Nanobody variants against a DUF3037 protein

How can one binder suit both a cluster of positive charges and a largely nonpolar stretch of beta strands? This site on a DUF3037 domain-containing protein from Bacteroidota presents both. All structures and binding outcomes here are computed, not measured.

Target sequence: MQERHLYEYATIRFVPKVEREEFINVGIVLFSKRCKYLKSLYTIDENKLKLFSSELDMNCLKEGLHVFDRICSGSKEGGMIASMDVPDRFRWLTAVKSSCIQVSRPHPGFSEDLDATLERLFKELVL

Starting nanobody: QWQLVESGGGLVQAGGSLRLSCTASGFAVSNNNMGWYRQTAGNEREWVAFILDYGATLYADSVKGRFTISRDNAKNTVYLQMNSLKPEDTAVYYCATEGDDDDDDDDIALYWGQGTPVTVSS

Predicted structure:
């Protein structure tokens, strides 16, 4: 019998040109306060992205997504933000706005298996 | 230090309504994820509804459309409005909150009230 865990997720959005108010989901970040869980999953599919926008800035996208890796893992390369506790790191990540990356508002749910939920959300909302 | 006090339970006929209240002390309900669980005889507690610190709400499938969670920050109180009650809703209802991370624990604890019993007669 598995315990159910409250989680929040947000989508990671590629935004090639802010003025058009268009985006495509490239990843998921998943957080659970009680489980001290913070992980992200993302993909860079150049063919899909080129069909979406001719103004693809691959370096902006790659650098923006690597921030999620460092902050989620608590890497020393993530600096002061990566050294914060998990809830503060998630709050910082969901407030990210760069020239090409935005993040959706958090969406709550309950899960018996957070890793499986991350994979499911990624397949459903990104792929 | 943190305390939760539930009230509003009782006996009601199927199809009826009840409003449960949970008054918190020691912390602000507006700063915490607050929720309701219920426990039927011989079973484990199951979550029913949650309201997140930023106001988003979440409901178990079995109560969606019938139950509404809300809060009154000035009274430091969380409510569960239960409509269209069914005999299956019979349970002891517990208010709960996720605590703060303390350095003594790997996981963050749930804090519970003592519960308020609800009986829905057929």

Numbering is sequential along each chain, with no antibody scheme. Initially, the binder's CDR2 loop and its neighbours cover target Leu6, Glu8, Pro108 and Phe110, while its acidic CDR3 meets target Lys33, Arg34 and Lys36. Each step mutates the incumbent, the best binder so far.

What happens on changing Phe50 to Val in CDR2?

Result: Predicted affinity is higher, and this variant becomes the incumbent. Phenylalanine touches target Leu6 and Phe110, whereas valine keeps only Phe110, and binder Leu58 leaves target Pro108. These losses do not explain the gain.

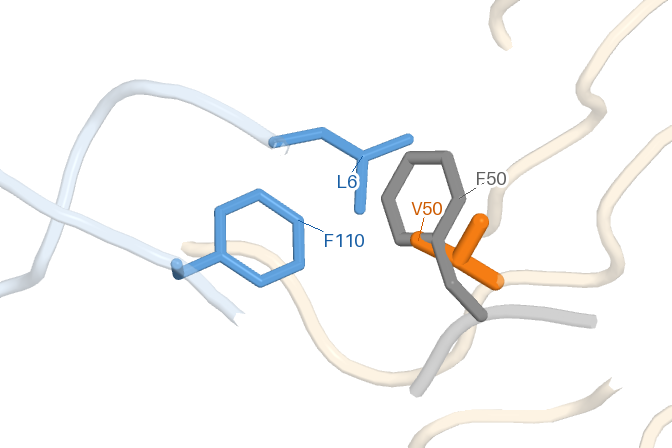
Phe50 to Val beside target Leu6 and Phe110, with the old side chain gray, the new one orange and target residues blue. Only one of the repeated predictions is pictured each time, with dashes for its possible hydrogen bonds; the text goes by what most predictions agree on, which may be fewer bonds.

What does Leu58 to Val do in the same loop?

Result: Predicted affinity is about level, so the incumbent stays. Valine keeps leucine's contacts with target Gly109 and Phe110 and adds Pro108. Binder Val50 and Ala56 also reach target Leu6 and Pro108, respectively, so extra contacts need not bring an advantage.

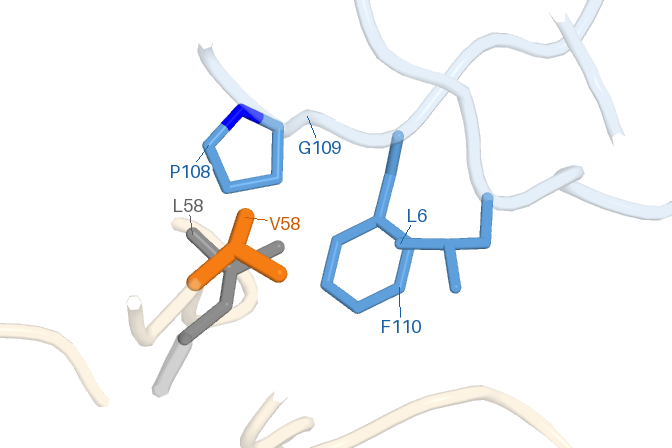
Leu58 to Val with target Leu6, Pro108, Gly109 and Phe110.

How do Asp100 to Asn and Ala109 to Leu fare together in CDR3?

Result: The pair is predicted to impair binding severely and is dropped. Binder Asp100 has no stable target contact and Ala109 only grazes target Arg34, yet the variant cannot be placed reliably. Either lost charge or added bulk could be responsible.

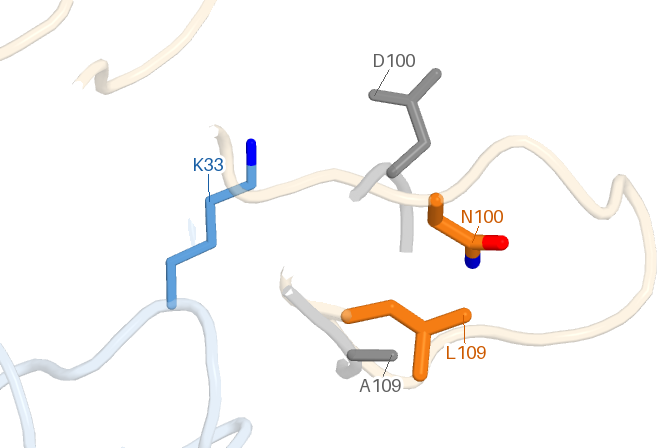
Asp100 to Asn and Ala109 to Leu, overlaid on the earlier pose, with target Lys33.

What about Asp105 to Tyr with Ile108 to Arg, also in CDR3?

Result: Predicted affinity is far lower, and neither is kept. In the incumbent, Asp105 brushes target Lys36, while Ile108 lies against target Lys33, Arg34 and Lys36. The variant has no dependable pose. A less negative loop may suit this basic patch poorly, but the mutations cannot be separated here.

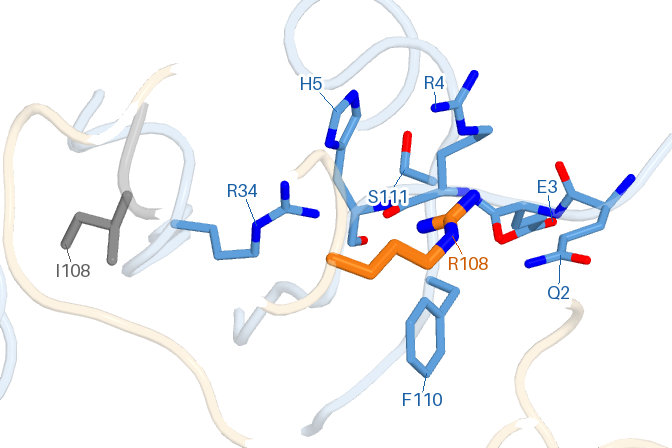
Ile108 to Arg, overlaid on the earlier pose, with target residues including Arg4, His5, Arg34 and Phe110.

What follows from Asp53 to Arg, a charge reversal in CDR2?

Result: Modelled binding is much weaker, so aspartate stays. Binder Asp53 forms a salt bridge with Arg91 on a target helix. Arginine would bring like charges together, a plausible reason why no convincing complex emerges.

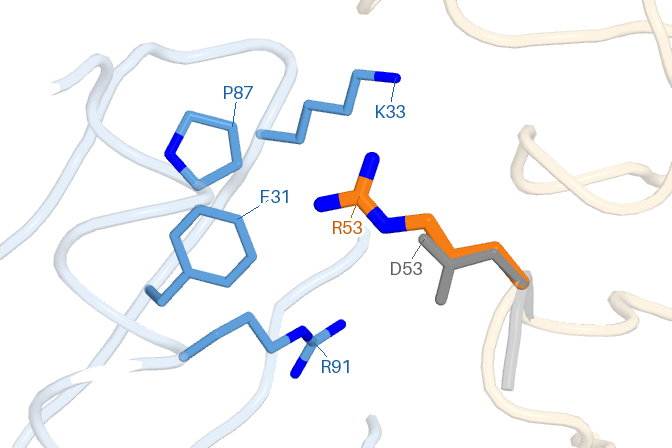
Asp53 to Arg, overlaid on the earlier pose, with target Phe31, Lys33, Pro87 and Arg91.

How does Asp105 to Phe fare in CDR3?

Result: Predicted affinity falls sharply, and the incumbent stands. The aspartate only skims target Lys36, but with phenylalanine the binder's placement becomes uncertain. As with the tyrosine variant, a ring replaces an acid, suggesting that charge or loop shape matters beyond direct contact.

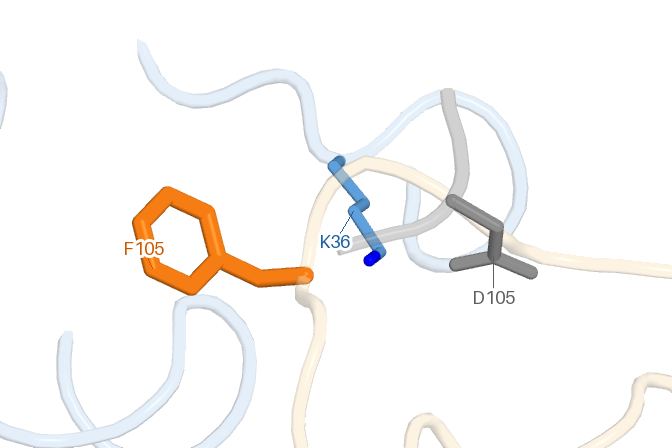
Asp105 to Phe, overlaid on the earlier pose, with target Lys36.

What is the effect of Asn32 to Trp in CDR1?

Result: It is predicted to impair binding greatly and is set aside. Asparagine sits at the fringe of the interface by target Lys33, and the tryptophan variant finds no reliable pose. There may be too little room for an indole ring.

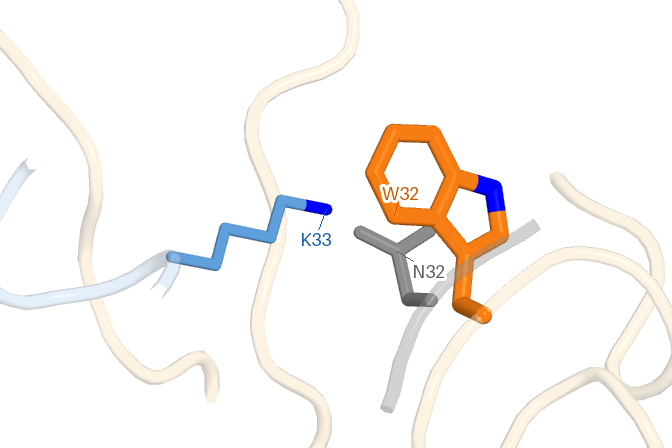
Asn32 to Trp beside target Lys33.

What if CDR2 takes both Tyr54 to Trp and Leu58 to Val?

Result: The pair is predicted to improve binding, and both mutations enter the incumbent. Like tyrosine, Trp54 hydrogen-bonds to target Glu8 and rests against Glu8 and Pro106, though it gives up Arg91. Binder Val58 keeps target Phe110 but loses Gly109. Elsewhere, binder Ala56 gains target Pro108, and binder Asp107 gains target Cys35. Since Val58 alone is neutral, tryptophan probably supplies the benefit, alone or with valine, perhaps by offering a broader ring that still donates a hydrogen bond.

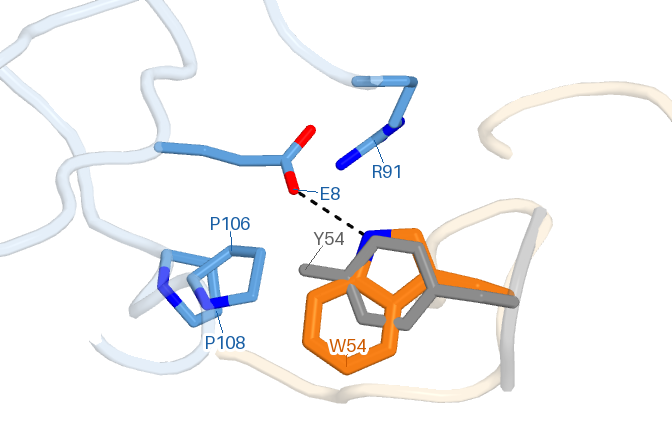
Tyr54 to Trp with target Glu8, Arg91, Pro106 and Pro108.

What comes of Val58 to Trp in that loop?

Result: Computed affinity is far lower, so valine remains. The binder adopts a different pose, with position 58 against target Met84 and Trp92 instead of Phe110. The large ring probably cannot fit where the aliphatic side chains sit.

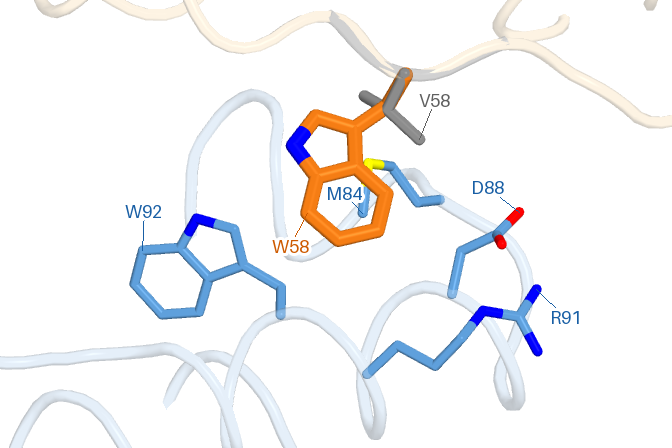
Val58 to Trp, with the earlier binder overlaid on the variant's pose, near target Met84, Asp88, Arg91 and Trp92.

What does Ile108 to Arg do on its own?

Result: Predicted binding is much poorer, and the mutation is discarded. Binder Ile108 nestles among target Lys33, Arg34 and Lys36, with backbone hydrogen bonding to Arg34. Arginine alone is enough to leave the pose unresolved, plausibly through repulsion from those positive neighbours.

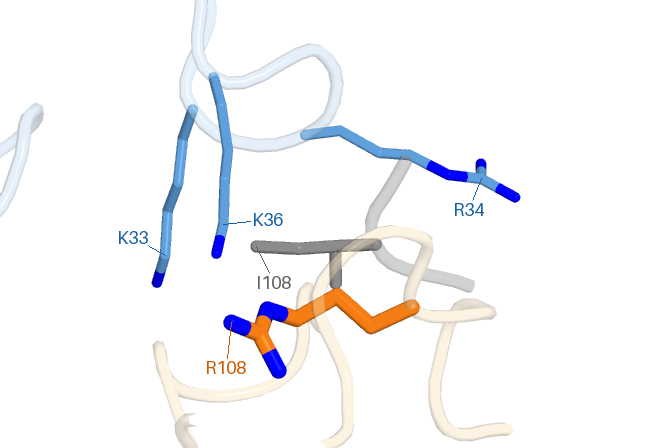
Ile108 to Arg with target Lys33, Arg34 and Lys36.

How do Thr57 to Val in CDR2 and Leu110 to Ile in CDR3 combine?

Result: Together they lower predicted affinity steeply, and neither is retained. Binder position 57 loses its faint touch on target Pro108, while Ile110 still meets target Arg34. Binder Trp54 stops packing against target Glu8, binder Asp104 loses a backbone hydrogen bond with target Lys36, and binder Asp107 leaves target Cys35. Conservative swaps can evidently unsettle other contacts, though which is responsible is unclear.

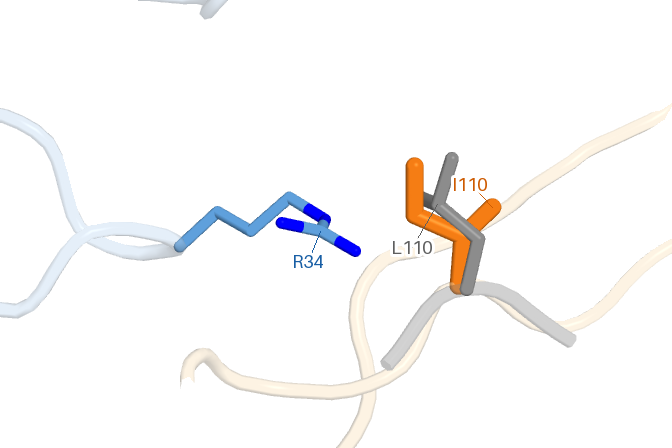
Leu110 to Ile beside target Arg34.

What about Asp102 to Phe, within the acidic run of CDR3?

Result: Predicted affinity is lower, leaving the incumbent in place. Aspartate has only a glancing contact with target Lys36, whereas binder Phe102 and Asp103 both gain backbone hydrogen bonds with it. Binder Asp107 loses target Cys35. The new bonds may not repay the lost negative charge.

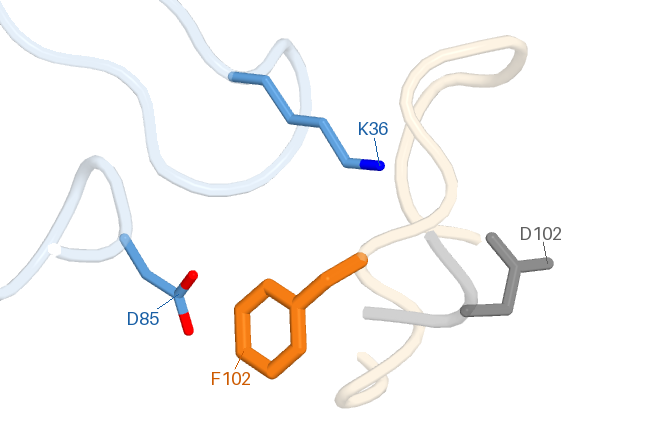
Asp102 to Phe with target Lys36 and Asp85.

How does CDR3 respond to Ala109 to Trp?

Result: Binding is predicted to suffer heavily, so alanine stays. Its light touch on target Arg34 disappears, and tryptophan finds no lasting partner. Binder Trp47 gains a hydrogen bond to the backbone of target Arg4, but binder Asp101 loses its salt bridge to target Lys36. Binder Trp54 and Glu98 also lose packing with target Glu8 and Arg34, respectively, suggesting that bulk here disturbs the wider interface.

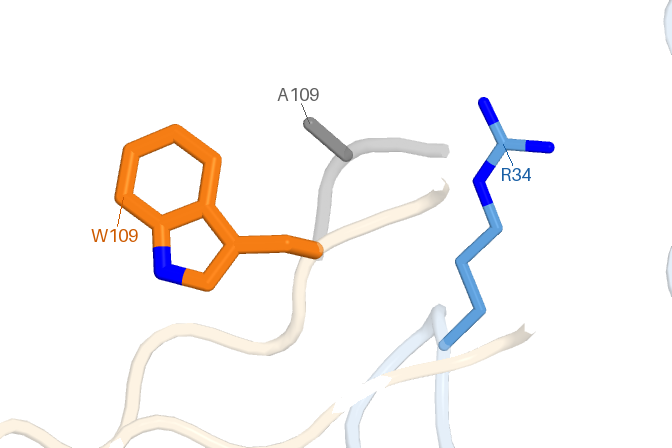
Ala109 to Trp near target Arg34.

What difference does Ile108 to Leu, a swap of isomers, make?

Result: It is predicted to impair binding and is not adopted. Leucine preserves contact with target Lys33 and Arg34, including the backbone bonding, but misses Lys36, and binder Asp107 loses target Cys35. Side-chain shape appears to matter as well as hydrophobicity.

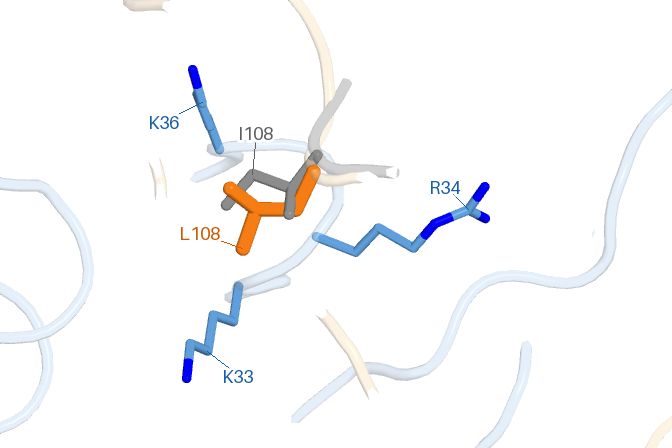
Ile108 to Leu with target Lys33, Arg34 and Lys36.

What happens with Val50 to Phe and Val58 to Ile in CDR2?

Result: Predicted affinity is essentially unchanged, and the incumbent keeps both valines. Either residue at position 50 touches target Leu6 and Phe110 here, while Ile58 extends from target Phe110 to Pro108 and Gly109. Binder Trp54 and Asp107 lose packing with target Glu8 and Cys35, respectively. Gains and losses may cancel.

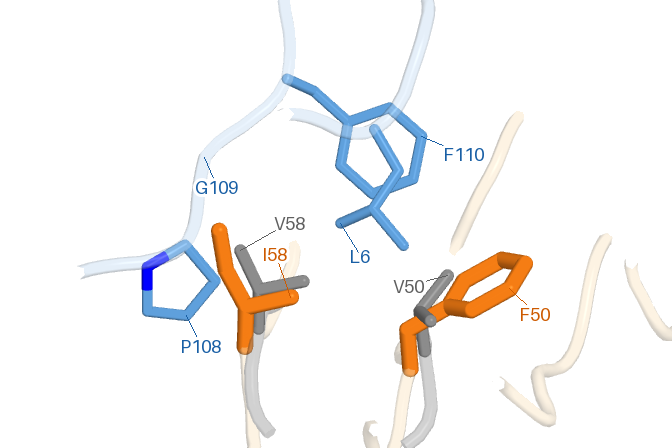
Val50 to Phe and Val58 to Ile with target Leu6, Pro108, Gly109 and Phe110.

What does Asp107 to Glu do in CDR3?

Result: Predicted affinity rises, making this the incumbent. The longer acid lies against target Arg34 instead of Cys35, and binder Glu98 gains a salt bridge to target Lys33. Around target Lys36, binder Asp105 gains a backbone hydrogen bond, Asp104 and Asp106 lose theirs, and Ile108 loses contact. Extra reach with the same charge may let the loop settle better on the basic patch.

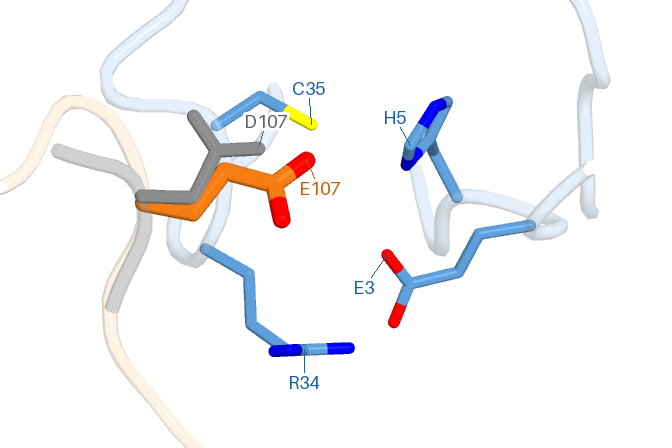
Asp107 to Glu with target Glu3, His5, Arg34 and Cys35.

How does Ala109 to Met fare nearby?

Result: Expected affinity drops a long way, and alanine is retained. Methionine loses the marginal contact with target Arg34, and the salt bridge from binder Glu98 to target Lys33 disappears. Even a flexible side chain seems too large here, consistent with the leucine and tryptophan variants.

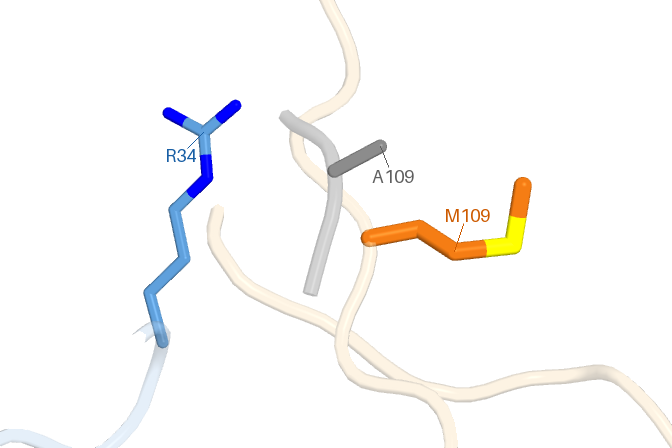
Ala109 to Met near target Arg34.

What is the effect of Ile108 to Tyr?

Result: Modelled affinity is lower, so isoleucine stays. Tyrosine keeps the contacts with target Lys33 and Arg34 and adds Lys36, with which binder Asp104 regains a backbone hydrogen bond. However, binder Glu98 and Asp101 lose their salt bridges, and binder Ala56 leaves target Pro108. The ring's extra packing may come at the expense of charge pairing.

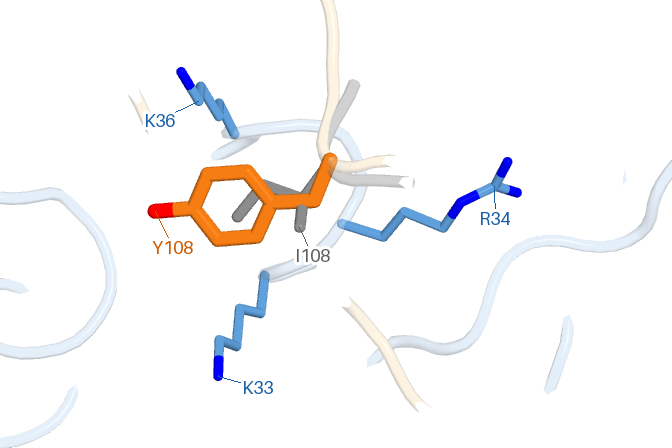
Ile108 to Tyr with target Lys33, Arg34 and Lys36.

The best design overall carries Phe50 to Val, Tyr54 to Trp, Leu58 to Val and Asp107 to Glu. Its predicted affinity is far higher than the starting design's, and its interface is modelled with confidence.

Final nanobody: QWQLVESGGGLVQAGGSLRLSCTASGFAVSNNNMGWYRQTAGNEREWVAVILDWGATVYADSVKGRFTISRDNAKNTVYLQMNSLKPEDTAVYYCATEGDDDDDDDEIALYWGQGTPVTVSS

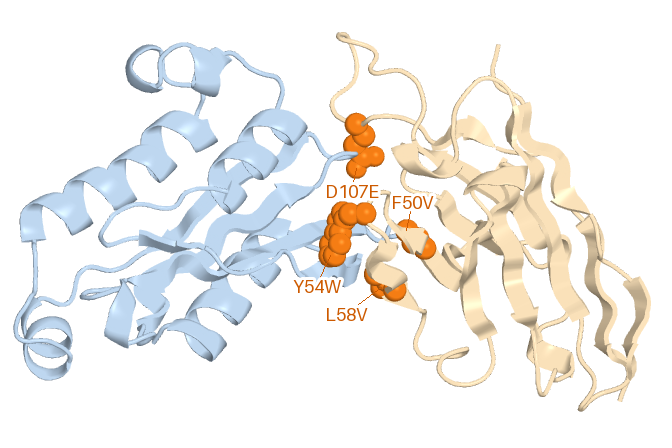
The whole final complex, with the target pale blue, the binder pale orange and side chains that differ from the start as orange spheres.

What does this target want from a binder? Over the strands, the predictions favor nonpolar side chains: binder Trp47, Val50, Leu52, Ala56 and Val58 together cover target Leu6, Pro108 and Phe110. Binder position 58 accepts modest aliphatic residues, and valine's advantage at 50 may depend on its neighbours. Position 54 suits an aromatic hydrogen-bond donor facing target Glu8, apparently tryptophan above tyrosine, with aspartate kept at 53.

At the basic patch, the predictions favor an acidic CDR3. Binder Glu98 and Asp101 pair with target Lys33 and Lys36, while binder Glu107, Ile108 and Leu110 gather around target Arg34. Isoleucine, whose backbone also bonds to that arginine, is the best residue tried at 108, and binder 109 is best left as alanine. The predictions argue against arginine at binder positions 53 and 108, aromatic replacements for the acids at 102 and 105, tryptophan at 32 or 58, and Val57 combined with Ile110.